# Designing a minibinder against HpaR

The target is HpaR, the homoprotocatechuate degradation operon regulator from Phyllobacteriaceae: MTLINAKDLNSRAEMMPRLTRRSLTIALLRSREKLMSRMRPLLAGHNITEQQWRVLRAINEEQEVDATDVAQRSCIMAPSLTRILRHLEERGLIARRRDVNDGRRTMLSMTDKGVRLIAEVAPESRRIYGDVRARFGEERFELLLDLLEKFNNLPEETGRNLPPPAGRESPPD

The starting design is a 72-residue minibinder: MPRRLSEEERREVERAALGFFDDEEVRAIERALEAVGDAAAVVEAARRAGGRLRNFLRALRIRGVDLSEDLD

The two are predicted to dock like this:
């Protein structure tokens, strides 16, 4: 590829790679990384990964939660979730049990050690988010969240009269 | 009736609340602590949190603050 991609796009009046900068997917990834770059050292200090933290947060939202719901809420693929849950259980941070009314359902809950970990991380985590909110602006931060919620709630079924999404498929690895 | 929280218990409630509640819920808990300052007021302020309330109460109990008698 060219050494200077901006020269190929010079006639478009942009010196930066505009397609990358205005890609929603890239913007979301960069935004996530902006937050996680500060969170990651905090989590590492408690010997947990970002994915483990997302799973713990998802389980913490309710007294008990179905493993399928945890996968959805944490945005983690089933094979990875199985490994994460095993690891968290081995550390004593979560507990598993069979549903009393349906023995095929696995129910997940926080242990005392798990809730203690949440409480230990939280003051520093809230300070990190609070700093971002203050520097970005409270009203802008709330607007950003509102817009993301609206985007995430877009119906998939209304696309029948629209062209198919071109960029839906993941790139090959 | 509702028992009054000591200053140490109040600090533990405020710290633990940061782990389980959003900013609006934390402010409601802080207002309950300032206005009434008893266990029932804290539980009522956090009542809408569902399962997060129960985990919050467990975290407090680990720290020696027992509000769970006010949970229904």
């Amino acid at each position: 590829m060219t050494l200077i991609n901006a020269k190929d796009l010079n006639s478009r009046a942009e010196m930066m790679p505009r397609l990358t900068r205005r890609s929603l997917t890239i913007a979301l990834l960069r935004s996530r990384e902006k937050l996680m770059s500060r969170m990651r050292p905090l989590l590492a200090g408690h010997n947990i990964t970002e994915q483990q933290w997302r799973v713990l947060r998802a389980i913490n939202e309710e007294q008990e939660v179905d493993a399928t719901d945890v996968a959805q809420r944490s945005c983690i693929m089933a094979p990875s979730l199985t490994r994460i849950l095993r690891h968290l259980e081995e550390r004593g941070l979560i507990a598993r049990r069979r549903d009393v009314n349906d023995g095929r359902r696995t129910m997940l809950s926080m242990t005392d050690k798990g809730v203690r970990l949440i409480a230990e991380v939280a003051p520093e985590s809230r300070r990190i988010y609070g700093d971002v909110r203050a520097r970005f602006g409270e009203e802008r931060f709330e607007l950003l969240l509102d817009l993301l919620e609206k985007f995430n709630n877009l119906p998939e079924e209304t696309g029948r009269n629209l062209p198919p999404p071109a960029g839906r498929e993941s790139p090959p690895d | 009736m509702p028992r009054r929280l000591s200053e140490e218990e109040r600090r533990e409630v405020e710290r633990a609340a940061l782990g389980f509640f959003d900013d609006e819920e934390v402010r409601a808990i802080e207002r309950a602590l300032e206005a009434v300052g008893d266990a029932a007021a804290v539980v009522e302020a956090a009542r809408r949190a569902g399962g997060r309330l129960r985990n919050f109460l467990r975290a407090l109990r680990i720290r020696g603050v027992d509000l769970s008698e006010d949970l229904d």

The site on the target is mostly helical. One part runs from Ile59 to Gln63, and the other from Met110 to Arg126, with the nonpolar Val115, Ile118, Ala119, Ala122 and Pro123 lying between charged residues. The binder meets it with helix 4 and with the stretch from the end of helix 1 to the start of helix 2.

All structures here are computed, so every effect on binding is a prediction and none is a measurement. Each round makes substitutions in the binder's parent sequence, meaning the best design so far.

## Round 1: Ala59Trp

Could Ala59Trp give the binder a tighter hold on the target? Yes, a tighter hold is predicted.

Ala59, in helix 4, only grazes the target's Val115 and Ala119. Tryptophan packs against both and against Arg116, and its broad ring probably buries surface that a methyl group leaves exposed. Elsewhere, the binder's Gly51 gains a backbone hydrogen bond with the target's Glu61, while the binder's Phe20 leaves the target's Asn60. Trp59 joins the parent sequence.

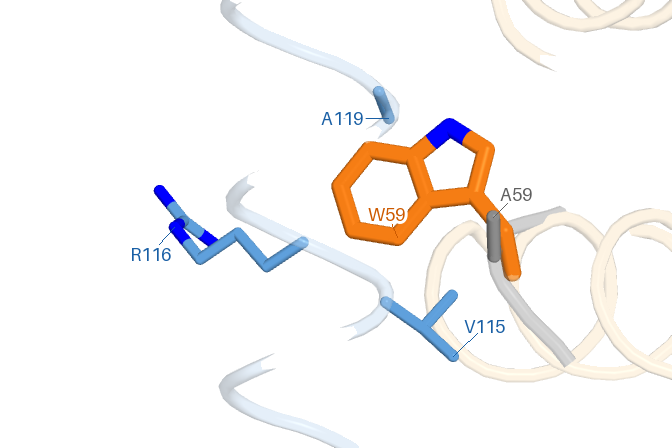
Ala59Trp beside the target's Val115, Arg116 and Ala119, with the old side chain gray, the new one orange and target residues blue. Throughout, dashed lines are the polar contacts of just the one model drawn; the text goes by what most predictions agree on, which may be fewer bonds.

## Round 2: Asn55Ile

Does Asn55Ile improve binding to the target? No, it makes predicted binding much worse.

Asn55, in helix 4, hydrogen-bonds to the backbone and side chain of the target's Asn60 and rests against Met110 and Val115. With isoleucine, the model finds no reliable placement for the binder. The likely reason is that a branched hydrocarbon cannot replace the amide's hydrogen bonds. Asn55 stays.

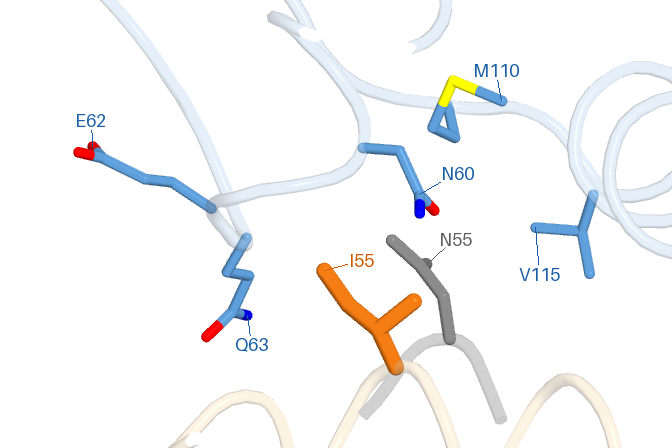
Asn55Ile overlaid on the parent's pose, near the target's Asn60, Met110 and Val115.

## Round 3: Gly19Ala

Tell me if Gly19Ala compromises binding. It doesn't; it is predicted to strengthen it.

Gly19, in helix 1, lies at the fringe of the target's Ile118, Ala122 and Pro123. Alanine packs on the target's Ala119 and Pro123. Its methyl group plausibly fills a small nonpolar gap, and alanine also favors a helix more than glycine does. Ala19 is carried forward.

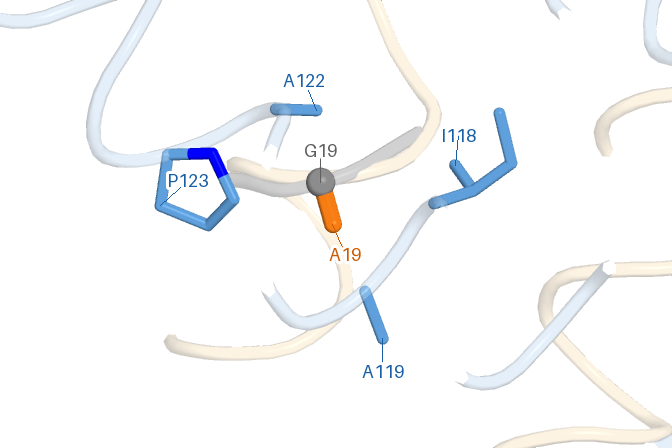
Gly19Ala with the target's Ile118, Ala119, Ala122 and Pro123.

## Round 4: Ala17Gly and Arg58Tyr

Is Ala17Gly with Arg58Tyr an upgrade over the parent sequence for binding? No, it's a large predicted downgrade.

Ala17, in helix 1, just brushes the target's Arg126. Arg58, in helix 4, forms a salt bridge with the target's Asp112, hydrogen-bonds to the Met110 backbone and lies against Thr111. The variant has no dependable binding arrangement. Tyrosine cannot keep the salt bridge, and glycine may loosen helix 1, but their effects cannot be separated. Neither is kept.

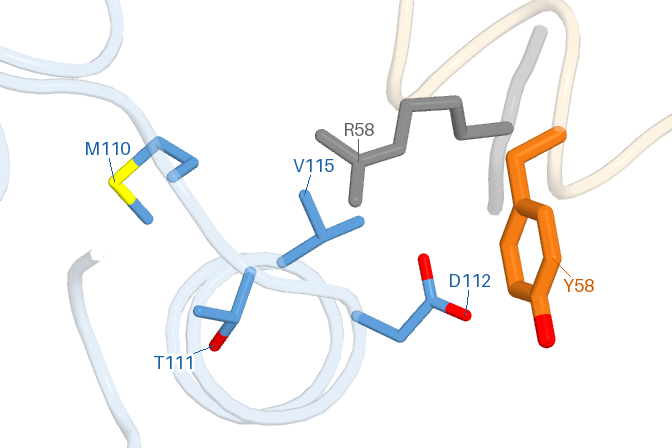
Arg58Tyr overlaid on the parent's pose, near the target's Met110, Thr111 and Asp112.

## Round 5: Leu18Met, Val26Leu and Ile62Leu

Can you tell me, please, whether binding gets worse or better with Leu18Met, Val26Leu and Ile62Leu? Much worse, according to the model.

Met18, in helix 1, keeps leucine's packing and backbone hydrogen bond with the target's Arg126. Position 26, in helix 2, still only skims that arginine, and position 62, in helix 4, still rests on the target's Asp112. The binder's Asn55 does lose its hydrogen bond to the backbone of the target's Asn60. That may contribute, though the contacts hardly explain so large a drop. All three substitutions are discarded.

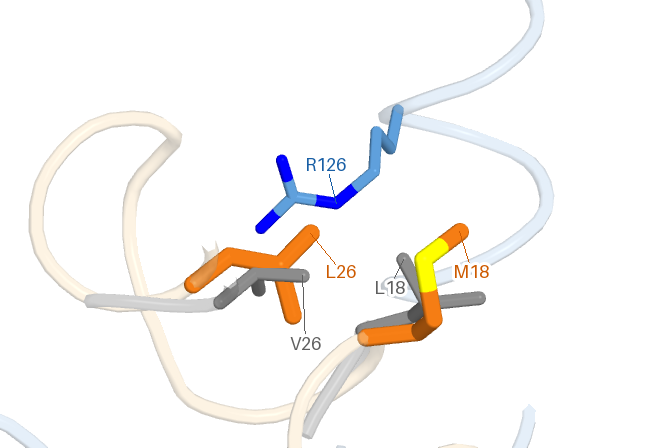
Leu18Met and Val26Leu with the target's Arg126.

## Round 6: Ile62Arg

Could Ile62Arg tighten the binder's hold? No, the predicted hold is far looser.

Ile62 packs against the target's Asp112, so arginine might seem to offer a salt bridge. Instead, the model can no longer place the binder with confidence. A long, positive side chain may fit poorly so close to the target's Arg116 and the binder's own Arg58. Ile62 remains.

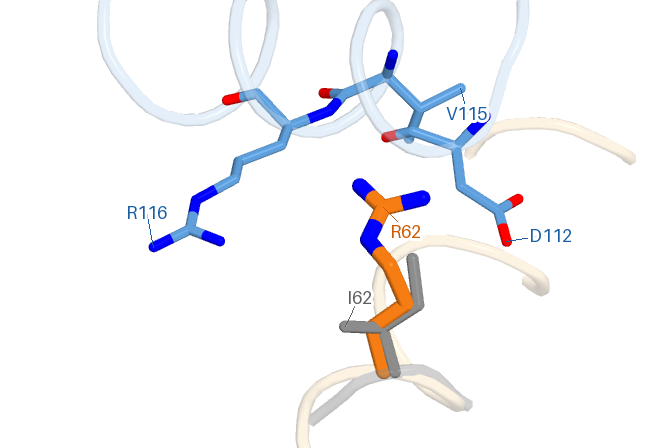
Ile62Arg overlaid on the parent's pose, near the target's Asp112, Val115 and Arg116.

## Round 7: Asp70Tyr

Does Asp70Tyr improve binding? No, it's roughly neutral in the prediction.

Position 70 sits in a loop near the binder's C-terminus. Neither the acid nor the aromatic ring makes lasting contact with the target, which fits the lack of effect. The parent sequence is unchanged.

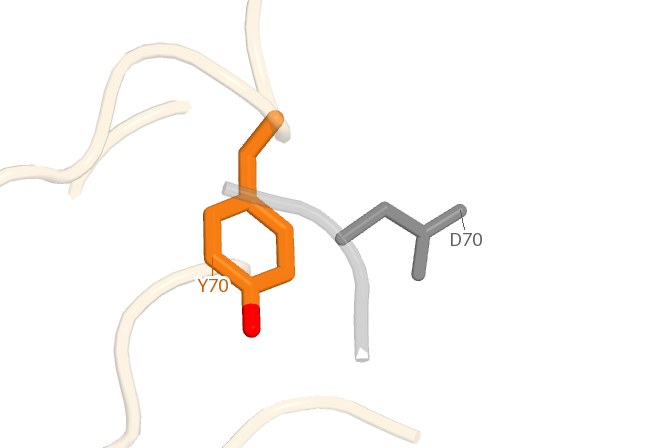
Asp70Tyr with the old binder overlaid on the new pose and no target residue close enough to draw.

## Round 8: Val26Glu, Trp59Leu and Ile62Arg

Tell me if combining Val26Glu, Trp59Leu and Ile62Arg compromises binding. Yes, predicted binding is severely compromised.

No trustworthy pose emerges. Glutamate puts a charge where valine grazes the target's Arg126, and leucine offers less surface than tryptophan to the target's Val115, Arg116 and Ala119. However, Ile62Arg, beside the target's Asp112, causes the same failure by itself in round 6, so this round says little about the other two. None is adopted.

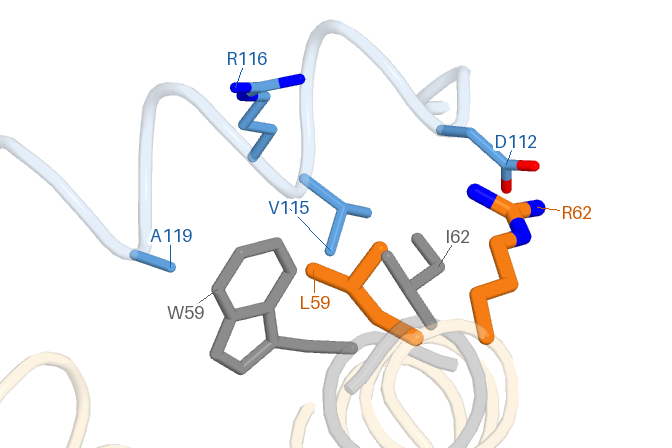
Trp59Leu and Ile62Arg overlaid on the parent's pose, near the target's Asp112, Val115, Arg116 and Ala119.

## Round 9: Arg54Tyr

Is Arg54Tyr an upgrade over the parent sequence? No, it's computed to be a sideways move.

Arg54, in helix 4, packs on the target's Gln63 and hydrogen-bonds to it, whereas tyrosine keeps only the packing. The backbone hydrogen bond with the target's Glu61 shifts from the binder's Gly51 to its Arg52, and the binder's Phe20 replaces Arg52 against the target's Asn60. These exchanges seem to balance out, and Arg54 stays for this round.

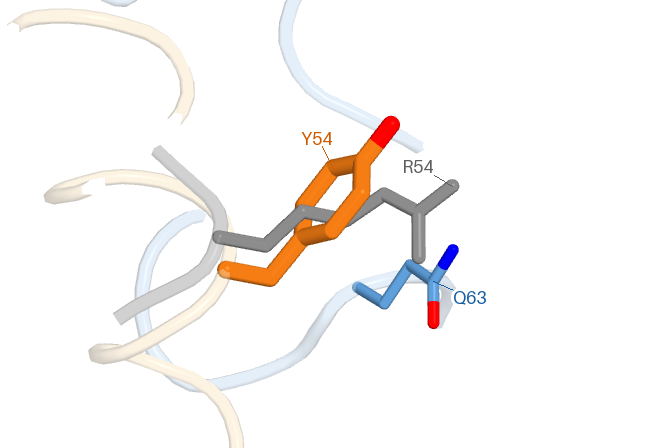
Arg54Tyr beside the target's Gln63.

## Round 10: Asp23Asn

Can you tell me, please, whether binding gets worse or better with Asp23Asn? Most likely neither, going by the prediction.

Asp23, in helix 2, forms a salt bridge with the target's Arg126. Asparagine is similar in size and hydrogen-bonds to the same arginine, suggesting that a neutral polar partner is enough here. The parent sequence keeps Asp23.

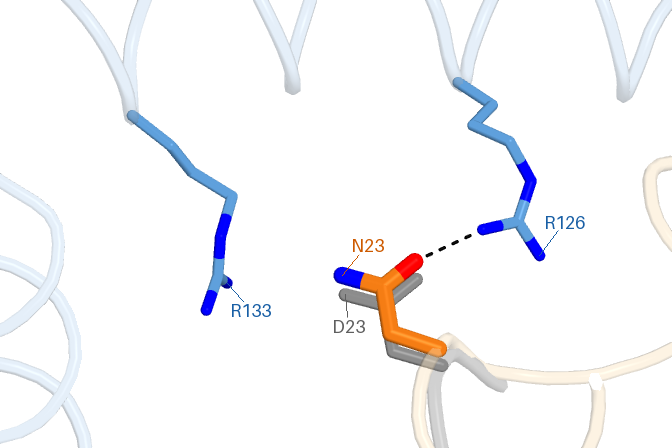
Asp23Asn with the target's Arg126 and Arg133.

## Round 11: Leu18Met and Gly51Ala

Could Leu18Met with Gly51Ala give a tighter hold? No, the model predicts a much looser one.

Met18 again preserves the contacts with the target's Arg126. In helix 4, Ala51 packs on the target's Glu62 but lacks glycine's backbone hydrogen bond with Glu61, and the binder's Arg52 comes away from the target's Asn60. The added methyl may obstruct a close approach. Yet Leu18Met also appears in round 5, so either substitution could be responsible. Both are dropped.

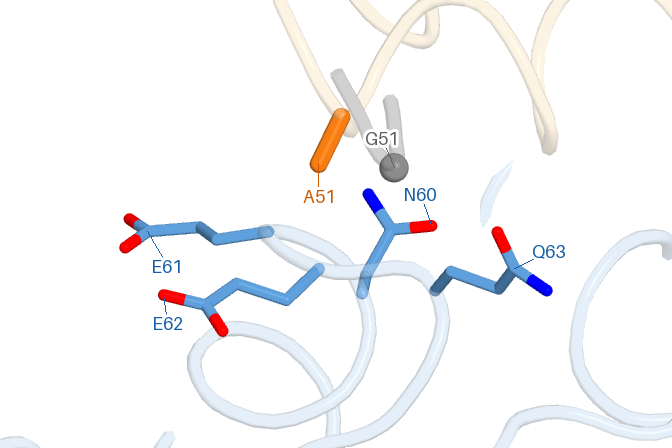
Gly51Ala beside the target's Asn60, Glu61, Glu62 and Gln63.

## Round 12: Arg52Asp

Does Arg52Asp improve binding? No, predicted binding becomes far worse.

Arg52, in helix 4, lies against the target's Asn60 and Glu61 and forms a salt bridge with the latter. With aspartate, the binder's placement becomes uncertain. A short acid facing the target's Glu61 and Glu62 probably turns attraction into repulsion. Arg52 is retained.

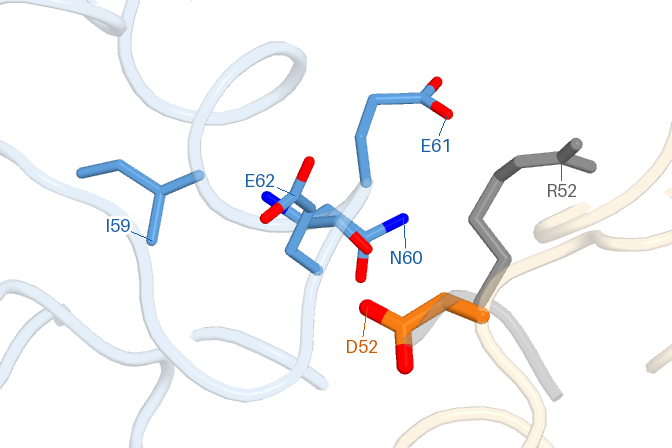
Arg52Asp overlaid on the parent's pose, near the target's Asn60, Glu61 and Glu62.

## Round 13: Asp22Asn, Arg54Tyr and Val65Ile

Tell me if Asp22Asn, Arg54Tyr and Val65Ile together compromise binding. They don't; they strengthen it in the model.

Position 22, in a loop, only brushes the target's Arg126 before and after, and loop position 65 has no stable target contact. Tyr54 packs on the target's Gln63 without arginine's hydrogen bond, and the neighboring contacts shift as in round 9. Since Arg54Tyr alone is neutral, the gain appears to need at least one of the others, but the contacts do not show why. All three enter the parent sequence.

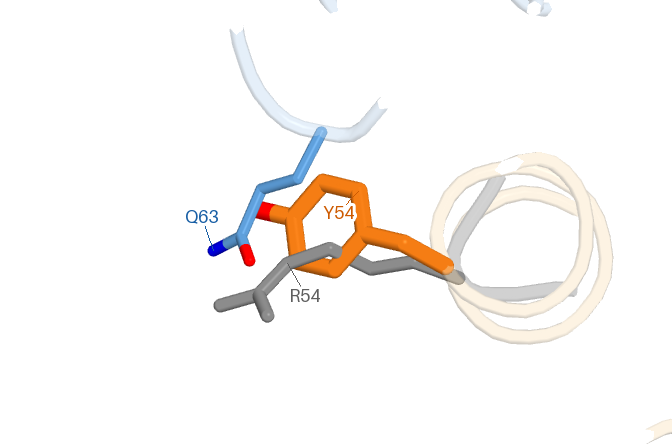
Arg54Tyr with the target's Gln63.

## Round 14: Asp38Asn

Is Asp38Asn an upgrade for binding? No, the prediction makes it a sideways move.

This loop position makes no sustained contact with the target as either acid or amide. The binder's Gly51 regains its backbone hydrogen bond with the target's Glu61, without evident benefit. Asp38 stays.

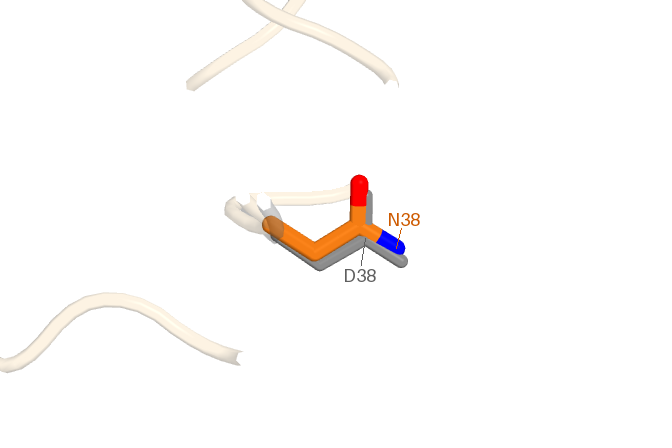
Asp38Asn, with no target residue near enough to draw.

## Round 15: Ala49Gly and Asp70Tyr

Can you tell me, please, whether binding gets worse or better with Ala49Gly and Asp70Tyr? Better, the model predicts.

Neither position 49, in helix 3, nor loop position 70 touches the target consistently, before or after, so contacts leave the gain unexplained. Asp70Tyr is neutral on an earlier parent sequence, which hints at a role for Gly49 or for the combination, though Ala49Gly is never tested alone. Both are kept.

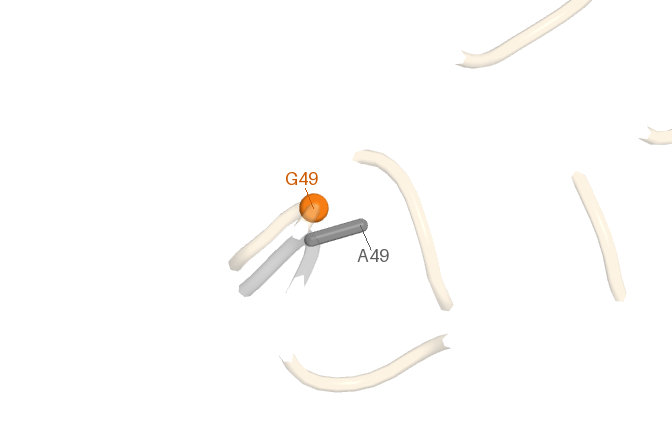
Ala49Gly, with no target residue within drawing range.

## The resulting design

The best design overall carries Gly19Ala, Asp22Asn, Ala49Gly, Arg54Tyr, Ala59Trp, Val65Ile and Asp70Tyr: MPRRLSEEERREVERAALAFFNDEEVRAIERALEAVGDAAAVVEAARRGGGRLYNFLRWLRIRGIDLSEYLD

It is predicted to bind far better than the starting design, and its interface is modeled with confidence.

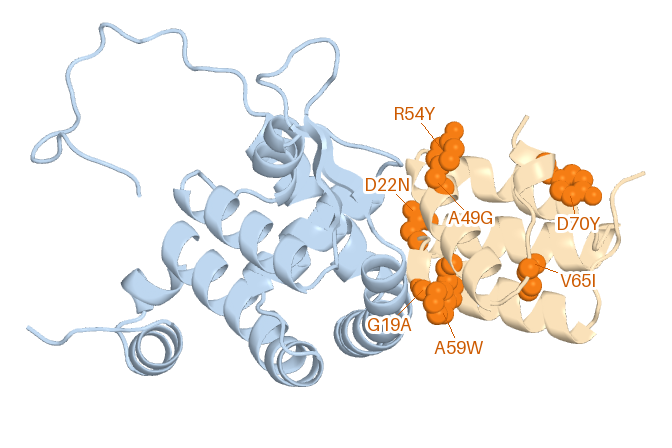
The final complex, with the target pale blue, the binder pale orange and side chains that differ from the start as orange spheres.

## What this target wants from a binder

The predictions favor nonpolar cover for the target's helix from Val115 to Pro123. The binder supplies a large aromatic at 59 and a small methyl group at 19, each beneficial as a single substitution, while the untested Phe20 packs on the target's Asn60, Val115 and Ile118.

Around that patch, they favor matched polar groups: the binder's Asn55 amide for the target's Asn60, its positive Arg52 for Glu61 and, less certainly, its Arg58 for Asp112. The target's Arg126 is held by the backbone of the binder's Leu18 and Phe21 and by an acid or amide at 23. Facing the target's Gln63, position 54 accepts arginine or tyrosine.

The predictions argue against isoleucine at binder position 55, an acid at 52 and arginine in place of the nonpolar Ile62. Met18, Ala51 and Tyr58 in the binder also deserve caution, although they fare badly only in combinations, where the cause remains unresolved.